# Mutating a nanobody against the regulator ArsR2

The starting design was a 112-residue nanobody modelled with its CDRs against a largely helical face of ArsR2, an arsenic resistance transcriptional regulator from Gammaproteobacteria.

Target sequence (possibly one domain of the protein): MDESLKLFKALADETRLQLILLLTHGPMCVCDLMSAIDESQPKVSRHLALLRDDNILVGERKGKWVYYELNPDLPENWTQILNIAANTHKDELLQKVSHLNTCETANPQRCN

Starting nanobody: EVQLVESGGGLVQAGGSLRLSCVASGIILENGFIAWYRQPPGNERDWVATIGPFLTRYADSVKGRFTVSRDNAKNTLYLQMNSLEPEDTATYYCWDWSNQIWGQGTLVTVSS

The predicted pose of the binder on its target:
Amino acid sequence: MDESLKLFKALADETRLQLILLLTHGPMCVCDLMSAIDESQPKVSRHLALLRDDNILVGERKGKWVYYELNPDLPENWTQILNIAANTHKDELLQKVSHLNTCETANPQRCN
Amino acid sequence: EVQLVESGGGLVQAGGSLRLSCVASGIILENGFIAWYRQPPGNERDWVATIGPFLTRYADSVKGRFTVSRDNAKNTLYLQMNSLEPEDTATYYCWDWSNQIWGQGTLVTVSS
């Protein structure tokens, strides 16, 4: 019960839910995540730190940016729940990531 | 049971091409999140690409050279690798994130 409650508490915030579901598509830097959800860096970084502290995300610094990805050791029941959520919201997620192509293409140093 | 089996690895000269396959059994790849990772000799696994239900993302180091595709009828994921460089030498793994299953890997060696 404690493990499931940790996941549901993490997901019980619109910003954290959006961040987690975007990361199902692979690693992303903070720059890309900010652009996708249209939120300030302090807000995005605070939520990412909370998710990292709960071991839902892992982060790696590459230059002046931190790249995040979903923890590869998440339990299968958690990844199944997230997979269903990501598919349920796929149209919204697709819209959010369509803007990332412009960001990375126009300025590849943006995530340095 | 449930497994992913990679194939298609081998020795190739720099500038050459190679196509890797990842065949799934016991699970359905459609609507899932499947990734290619690679582990260079003596190094950690690096993300290469992720194909999800509606979006495919690539690491910057392989953009324009590698293409992921999925054949749902054969329950198979492909990685087409063009313009190979010695730095692409690695064991390549497919990973079904939703089901938390890794393949055994297939070795790609790119000679100069």

Residues are numbered sequentially along each chain, not by an antibody scheme. Every structure here was computed, as was every verdict on whether binding rose or fell; nothing was measured.

The nanobody's CDR2 gathered around the target's His25 and reached the helix carrying Lys90, Leu93, Leu94 and Val97. CDR3 lay against target residues Leu70, Thr79, Gln80, Leu82 and Asn83, with CDR1 in between, near Thr24 and Asn87. From the framework, Trp47 rested on the target's Gly26 and Pro27, and Lys63 formed a salt bridge with its Glu104.

Each mutant was built on, and compared with, the best design so far, which I call the template. All mutations were in the nanobody.

## Ser98Tyr

Ser98, in CDR3, hydrogen-bonded through its backbone to the target's Thr79 and Gln80 and lay against Asn83. Tyrosine here was predicted to be a large step back from the template. No reliable pose emerged, but a residue held so close to a helix probably had little room for a ring.

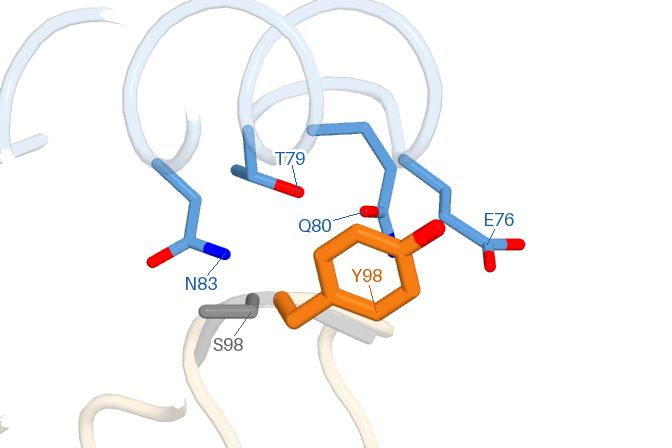
Ser98Tyr laid onto the template's pose, with the old side chain in gray, the new one in orange, and target residues Glu76, Thr79, Gln80 and Asn83 in blue. Dashes in these pictures mark polar contacts in a single prediction; some don't hold up in repeat predictions, and the text doesn't count them.

## Asn31Ser/Arg57Asp

Asn31, in CDR1, made a backbone hydrogen bond to the target's Asn87, while Arg57, in CDR2, bonded to the target backbone at His25, Gly26 and Pro27. With both replaced, the prediction was much looser binding, and the complex could not be modelled convincingly. Aspartate cannot donate hydrogen bonds to carbonyls as arginine does, which makes it a suspect, though the two mutations were not separated.

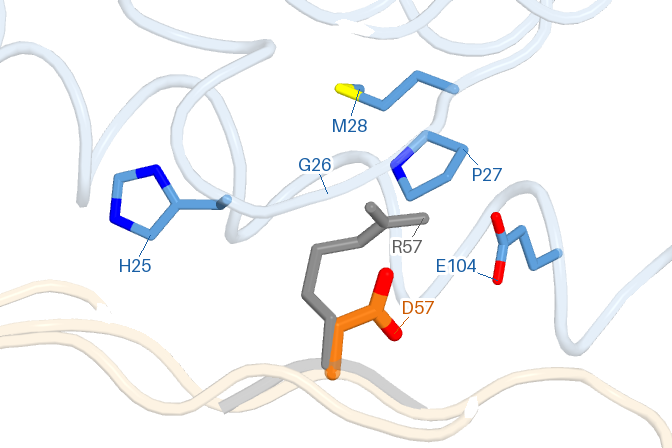
Arg57Asp laid onto the template's pose, with target residues His25 to Met28 and Glu104.

## Asn31Leu

Here Asn31, the partner of the target's Asn87, was changed alone. Predicted binding strength was lower than the template's, and the pose was uncertain. Leucine may suit this polar spot poorly, but losing a bond made by the backbone is not an obvious consequence of the swap.

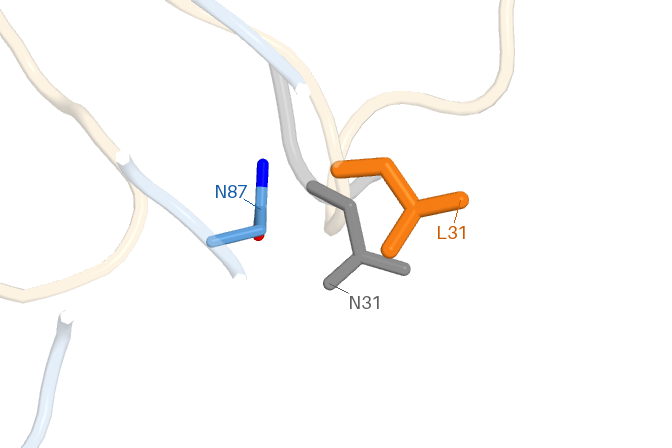
Asn31Leu beside the target's Asn87.

## Ser98Leu

Leucine replaced the serine that sat against the target's Thr79, Gln80 and Asn83. The mutant was a predicted regression, with no dependable pose. As with tyrosine, I suspect bulk kept the CDR3 backbone from reaching the helix.

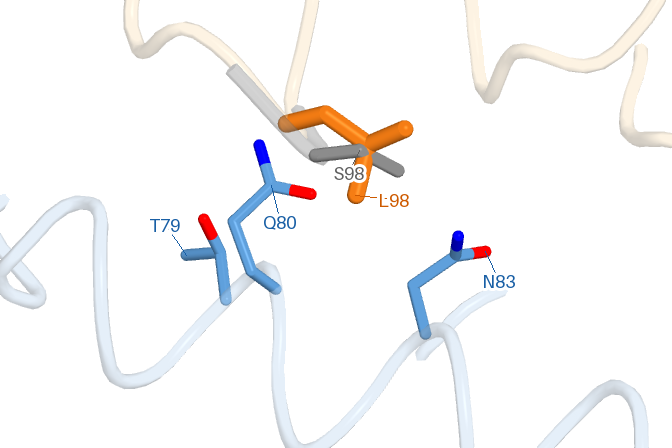
Ser98Leu with the target's Thr79, Gln80 and Asn83.

## Pro53Gln

Pro53, in CDR2, rested on the target's Asn87. Introducing glutamine loosened the computed binding and left the placement in doubt. Proline restricts the backbone, so it may have been holding the loop in shape as well as supplying a compact contact.

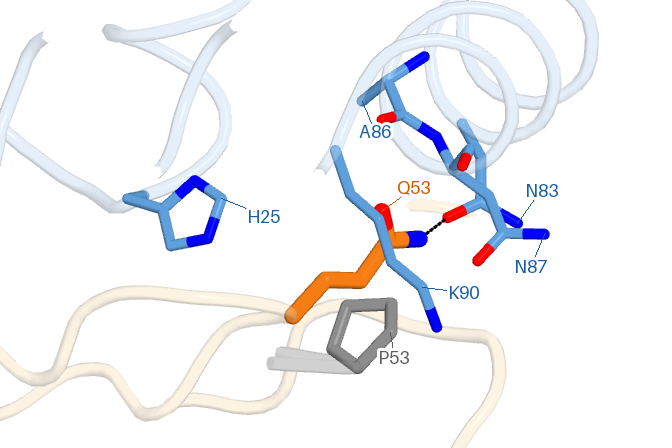
Pro53Gln with the target's His25, Asn83, Ala86, Asn87 and Lys90.

## Gln100Phe

The nanobody's Gln100, in CDR3, touched the target's Thr79. With phenylalanine, modelled affinity fell far below the template's and no convincing pose was found. A rigid ring may fit this polar edge badly, although so modest an original contact hardly explains the size of the drop.

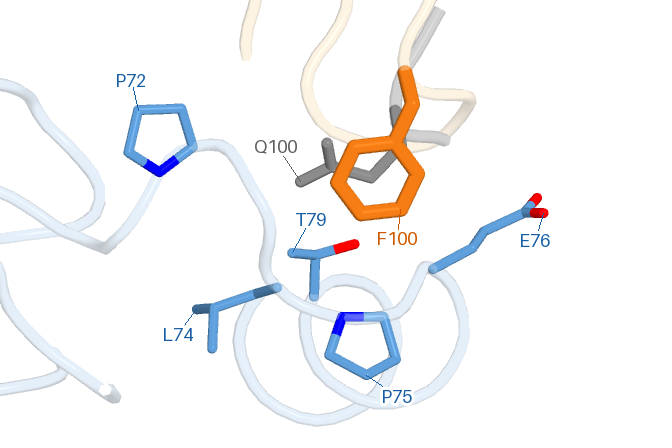
Gln100Phe with the target's Pro72, Leu74, Pro75, Glu76 and Thr79.

## Ser98Asn

Asparagine offered a larger but still polar substitute for the serine beside the target's Thr79, Gln80 and Asn83. This was predicted to be a step down, again without a settled pose. Since aromatic, aliphatic and polar replacements had all done worse, size seemed the common problem.

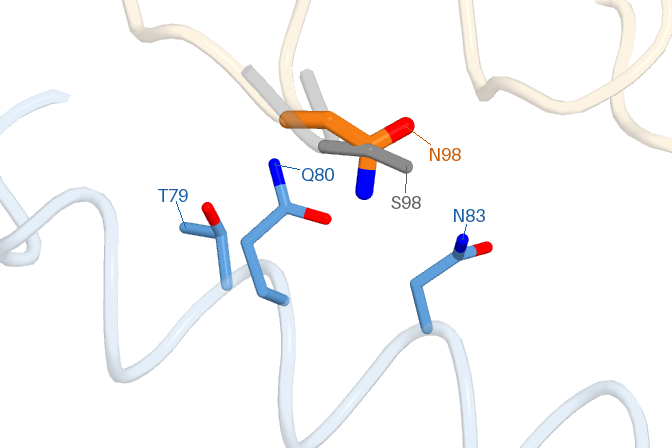
Ser98Asn with the target's Thr79, Gln80 and Asn83.

## Arg57Lys

Arg57 lay on the target's His25 and bonded to the backbone from there to Pro27; lysine kept its positive charge. The calculation gave far weaker binding and no trustworthy complex. Charge alone was apparently insufficient, perhaps because only the broad guanidinium group could span those carbonyls.

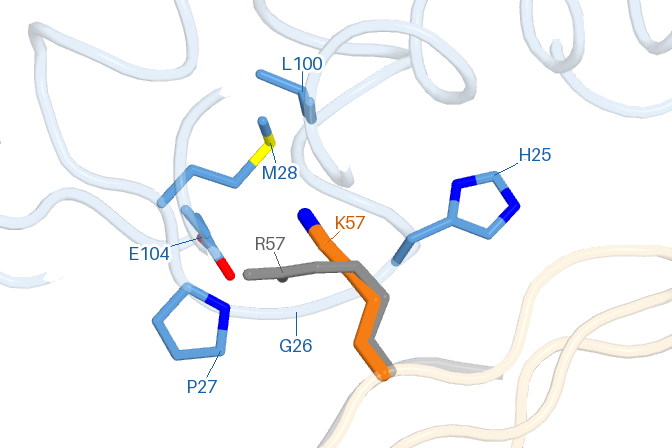
Arg57Lys laid onto the template's pose, with the target's His25 to Met28, Leu100 and Glu104.

## Leu55His

Leu55, in CDR2, sat against the target's His25 and Val97. Predicted binding for the histidine mutant was much lower than for the template, and its pose was unresolved. A flat, polar imidazole was probably a poor substitute for an aliphatic group next to valine.

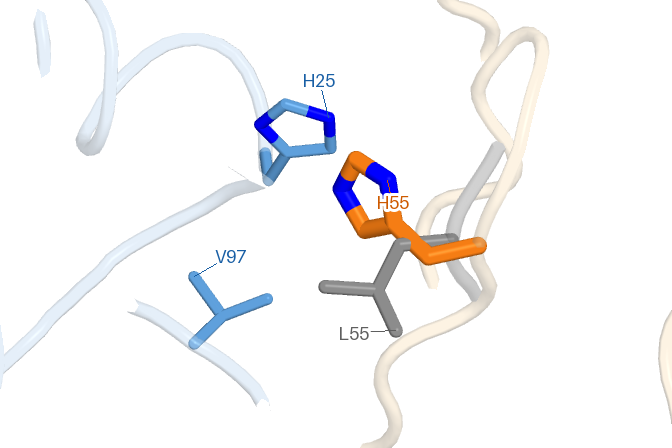
Leu55His with the target's His25 and Val97.

## Phe33Ser

Phe33, in CDR1, contacted the target's Thr24, His25, Asn83 and Ala86. Cutting it back to serine was predicted to be a large improvement, and this mutant became the template.

Ser33 hydrogen-bonded to the backbone of the target's Thr24. The nanobody's Pro53 now reached Ala86, and its Phe54 reached Leu21 and Leu22, although Trp95 left the target's Pro72 and Ser98 lost its bond to Gln80. For all its contacts, the ring had probably been propping CDR2 away from the surface.

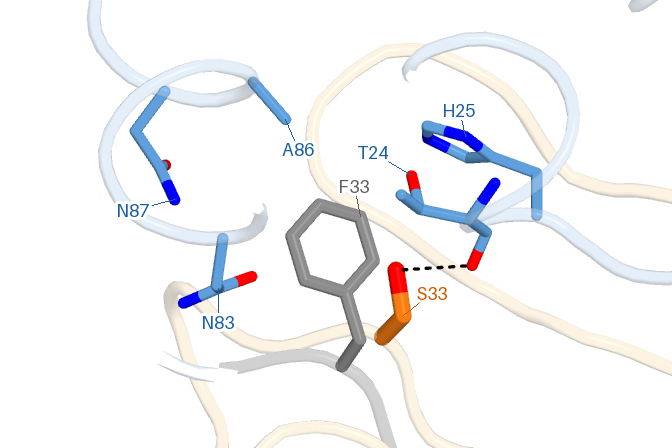
Phe33Ser with the target's Thr24, His25, Asn83, Ala86 and Asn87.

## Ser33Ile/Arg57Ser

In the new template, Ser33 bonded to the target's Thr24, and Arg57 held the backbone from His25 to Pro27 while touching Met28. Replacing both was expected to loosen binding greatly.

The nanobody shifted: Ile33 met the target's Asn83, Ser57 found no stable partner, and Pro53, Phe54 and Leu55 lost contacts with the target's His25. Removing the arginine anchor was a plausible cause, given the lysine result, but this pair alone could not show it.

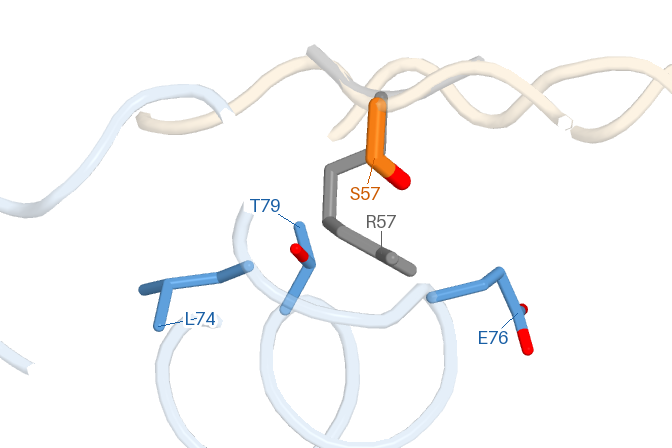
Arg57Ser, with the old nanobody laid onto the new pose near the target's Leu74, Glu76 and Thr79.

## Trp97Phe

Trp97, in CDR3, occupied a patch formed by the target's Thr24, Leu70, Thr79 and Leu82. With phenylalanine, computed binding strength exceeded the template's, and the mutation was carried forward.

Phe97 kept the same partners and added a backbone hydrogen bond to Thr79, while the nanobody's Pro53 gained contact with the target's Lys90. The smaller ring probably covered the hydrophobic patch while letting the loop settle closer.

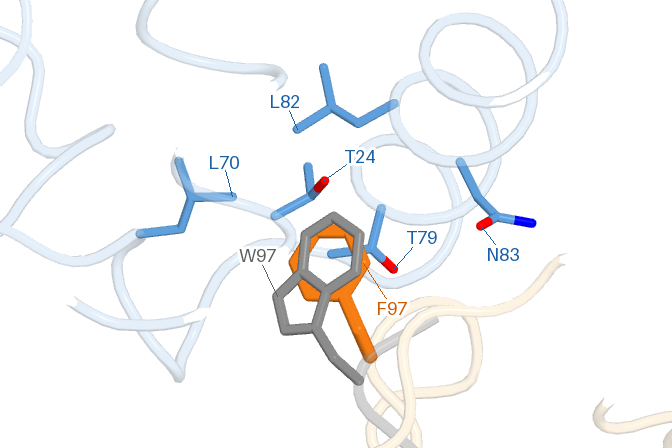
Trp97Phe with the target's Thr24, Leu70, Thr79, Leu82 and Asn83.

## Ser33Ile/Ser98Ala

Ser33 still bonded to the target's Thr24 backbone, and Ser98 bonded through its own backbone to Thr79 while touching Gln80 and Asn83. The double mutant was a predicted improvement and became the template.

Ile33 nestled against the target's Thr24 and His25, and Ala98 kept the serine's contacts, suggesting that the hydroxyl was dispensable. Elsewhere, Asn31 lost its packing on the target's Asn87, and Pro53 and Phe54 lost contacts with His25. Neither mutation can take sole credit, but isoleucine was evidently acceptable here, which pointed further to Arg57Ser in the earlier pair.

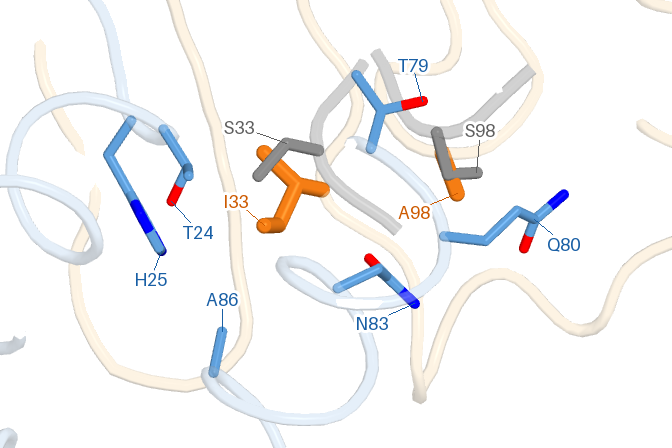
Ser33Ile and Ser98Ala with the target's Thr24, His25, Thr79, Gln80, Asn83 and Ala86.

## Phe54Tyr

Phe54, in CDR2, sat among the target's Leu21, Leu22, His25, Ala86, Lys90, Leu93 and Leu94, with a backbone bond to Asn101. Adding a hydroxyl gave looser predicted binding, so the template stood.

Tyr54 hydrogen-bonded to the backbone of Leu21 and Leu22 and reached Val97, but no longer packed against those two leucines or bonded to Asn101. The nanobody's Ala98 also lost touch with the target's Gln80. The new bonds probably did not repay burying a polar group in this greasy pocket.

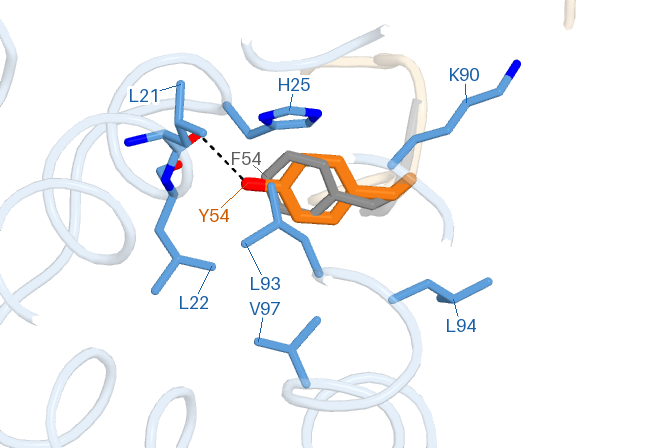
Phe54Tyr with the target's Leu21, Leu22, His25, Lys90, Leu93, Leu94 and Val97.

## Ile33Phe

This mutation restored the original residue where Ile33 touched the target's Thr24 and His25. Modelled binding strength was far lower than the template's.

The ring regained the target's Asn83 and Ala86, but Pro53 and Phe54 both lost Ala86, and Phe54 lost Leu22 as well. This largely mirrored Phe33Ser and supported the idea that a ring here displaces CDR2.

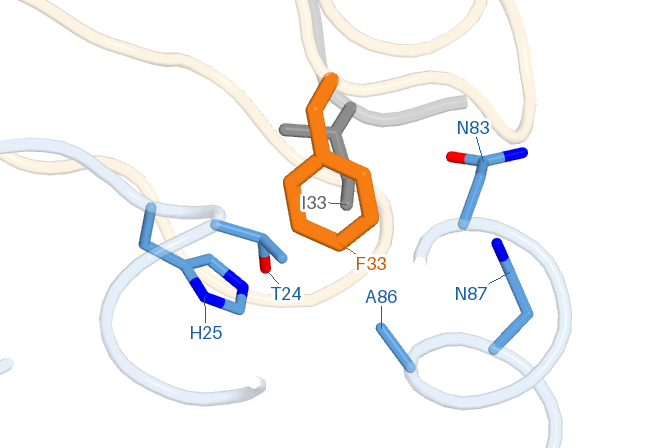
Ile33Phe with the target's Thr24, His25, Asn83, Ala86 and Asn87.

## Thr50Tyr/Asn99Thr

Thr50, in CDR2, touched the target's His25, and Asn99, in CDR3, hydrogen-bonded to its Gln80. Together the mutations were predicted to be a major regression.

The pose moved, with Tyr50 on the target's Met28 and Thr99 lacking a steady contact. The nanobody also lost the contacts of Trp47 with Gly26 and Arg57 with Met28, and Phe97's bond to Thr79. Crowding by tyrosine, loss of the asparagine's bond, or both could have been responsible.

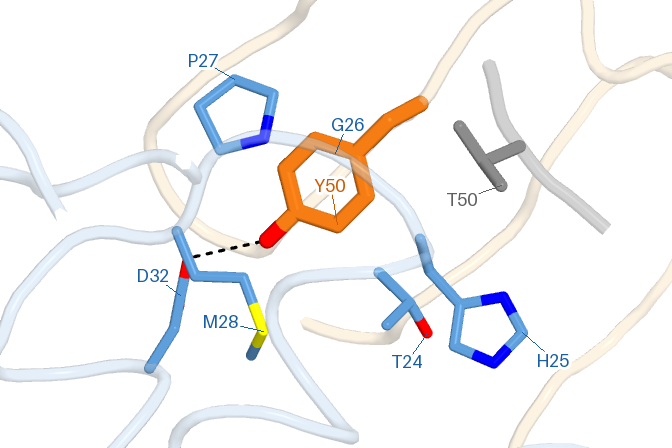
Thr50Tyr with the target's Thr24 to Met28 and Asp32.

## Thr50Ile/Ala98Glu

Thr50 lay against the target's His25, and Ala98 against Thr79, Gln80 and Asn83. Introducing isoleucine and glutamate gave much weaker computed binding and no credible pose. Glutamate fitted the pattern of larger residues doing badly at position 98, but the isoleucine may also have contributed.

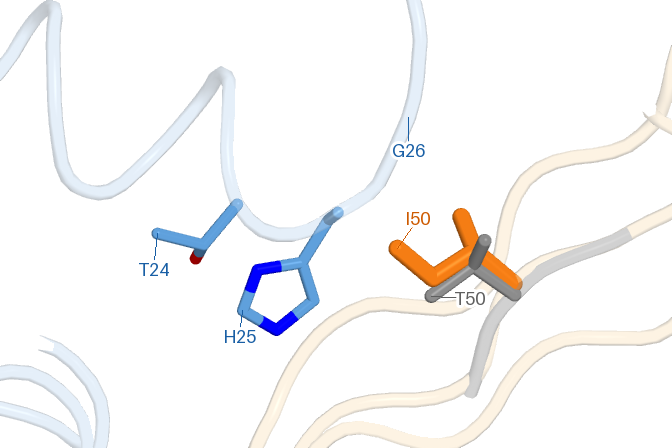
Thr50Ile laid onto the template's pose, with the target's Thr24, His25 and Gly26.

## The final design and what ArsR2 wants

The best design overall carried Phe33Ile/Trp97Phe/Ser98Ala. It was predicted to bind far better than the start, with a confidently modelled interface.

Final nanobody: EVQLVESGGGLVQAGGSLRLSCVASGIILENGIIAWYRQPPGNERDWVATIGPFLTRYADSVKGRFTVSRDNAKNTLYLQMNSLEPEDTATYYCWDFANQIWGQGTLVTVSS

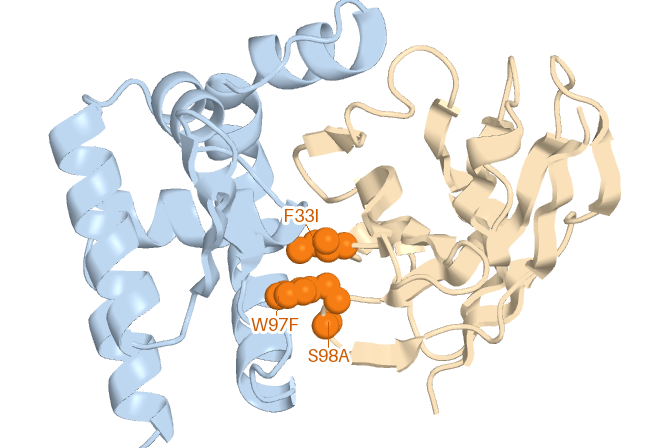
The final complex, with the target in pale blue, the nanobody in pale orange and the side chains that differ from the start as orange spheres.

The predictions favor a close fit over added bulk: each retained mutation left a smaller side chain than the original. CDR2 carries much of the interface. It does best with phenylalanine at 54 in the target's leucine-lined pocket, leucine at 55 against Val97, proline at 53, and arginine at 57, which grips the His25 to Pro27 backbone and in the final model also pairs with Glu104. Position 33 calls for a modest side chain, serine or isoleucine, beside the target's Thr24.

In CDR3, the models prefer phenylalanine at 97 over the target's Leu70 and Leu82, and alanine or serine at 98, where the backbone meets Thr79. They also support keeping the nanobody's Asn31 and Gln100 and, less certainly because they were only changed in pairs, Thr50 and Asn99. They argue against a ring at 33 or 100, anything larger than serine at 98, added polarity at 54 or 55, and any replacement of Arg57, even by lysine.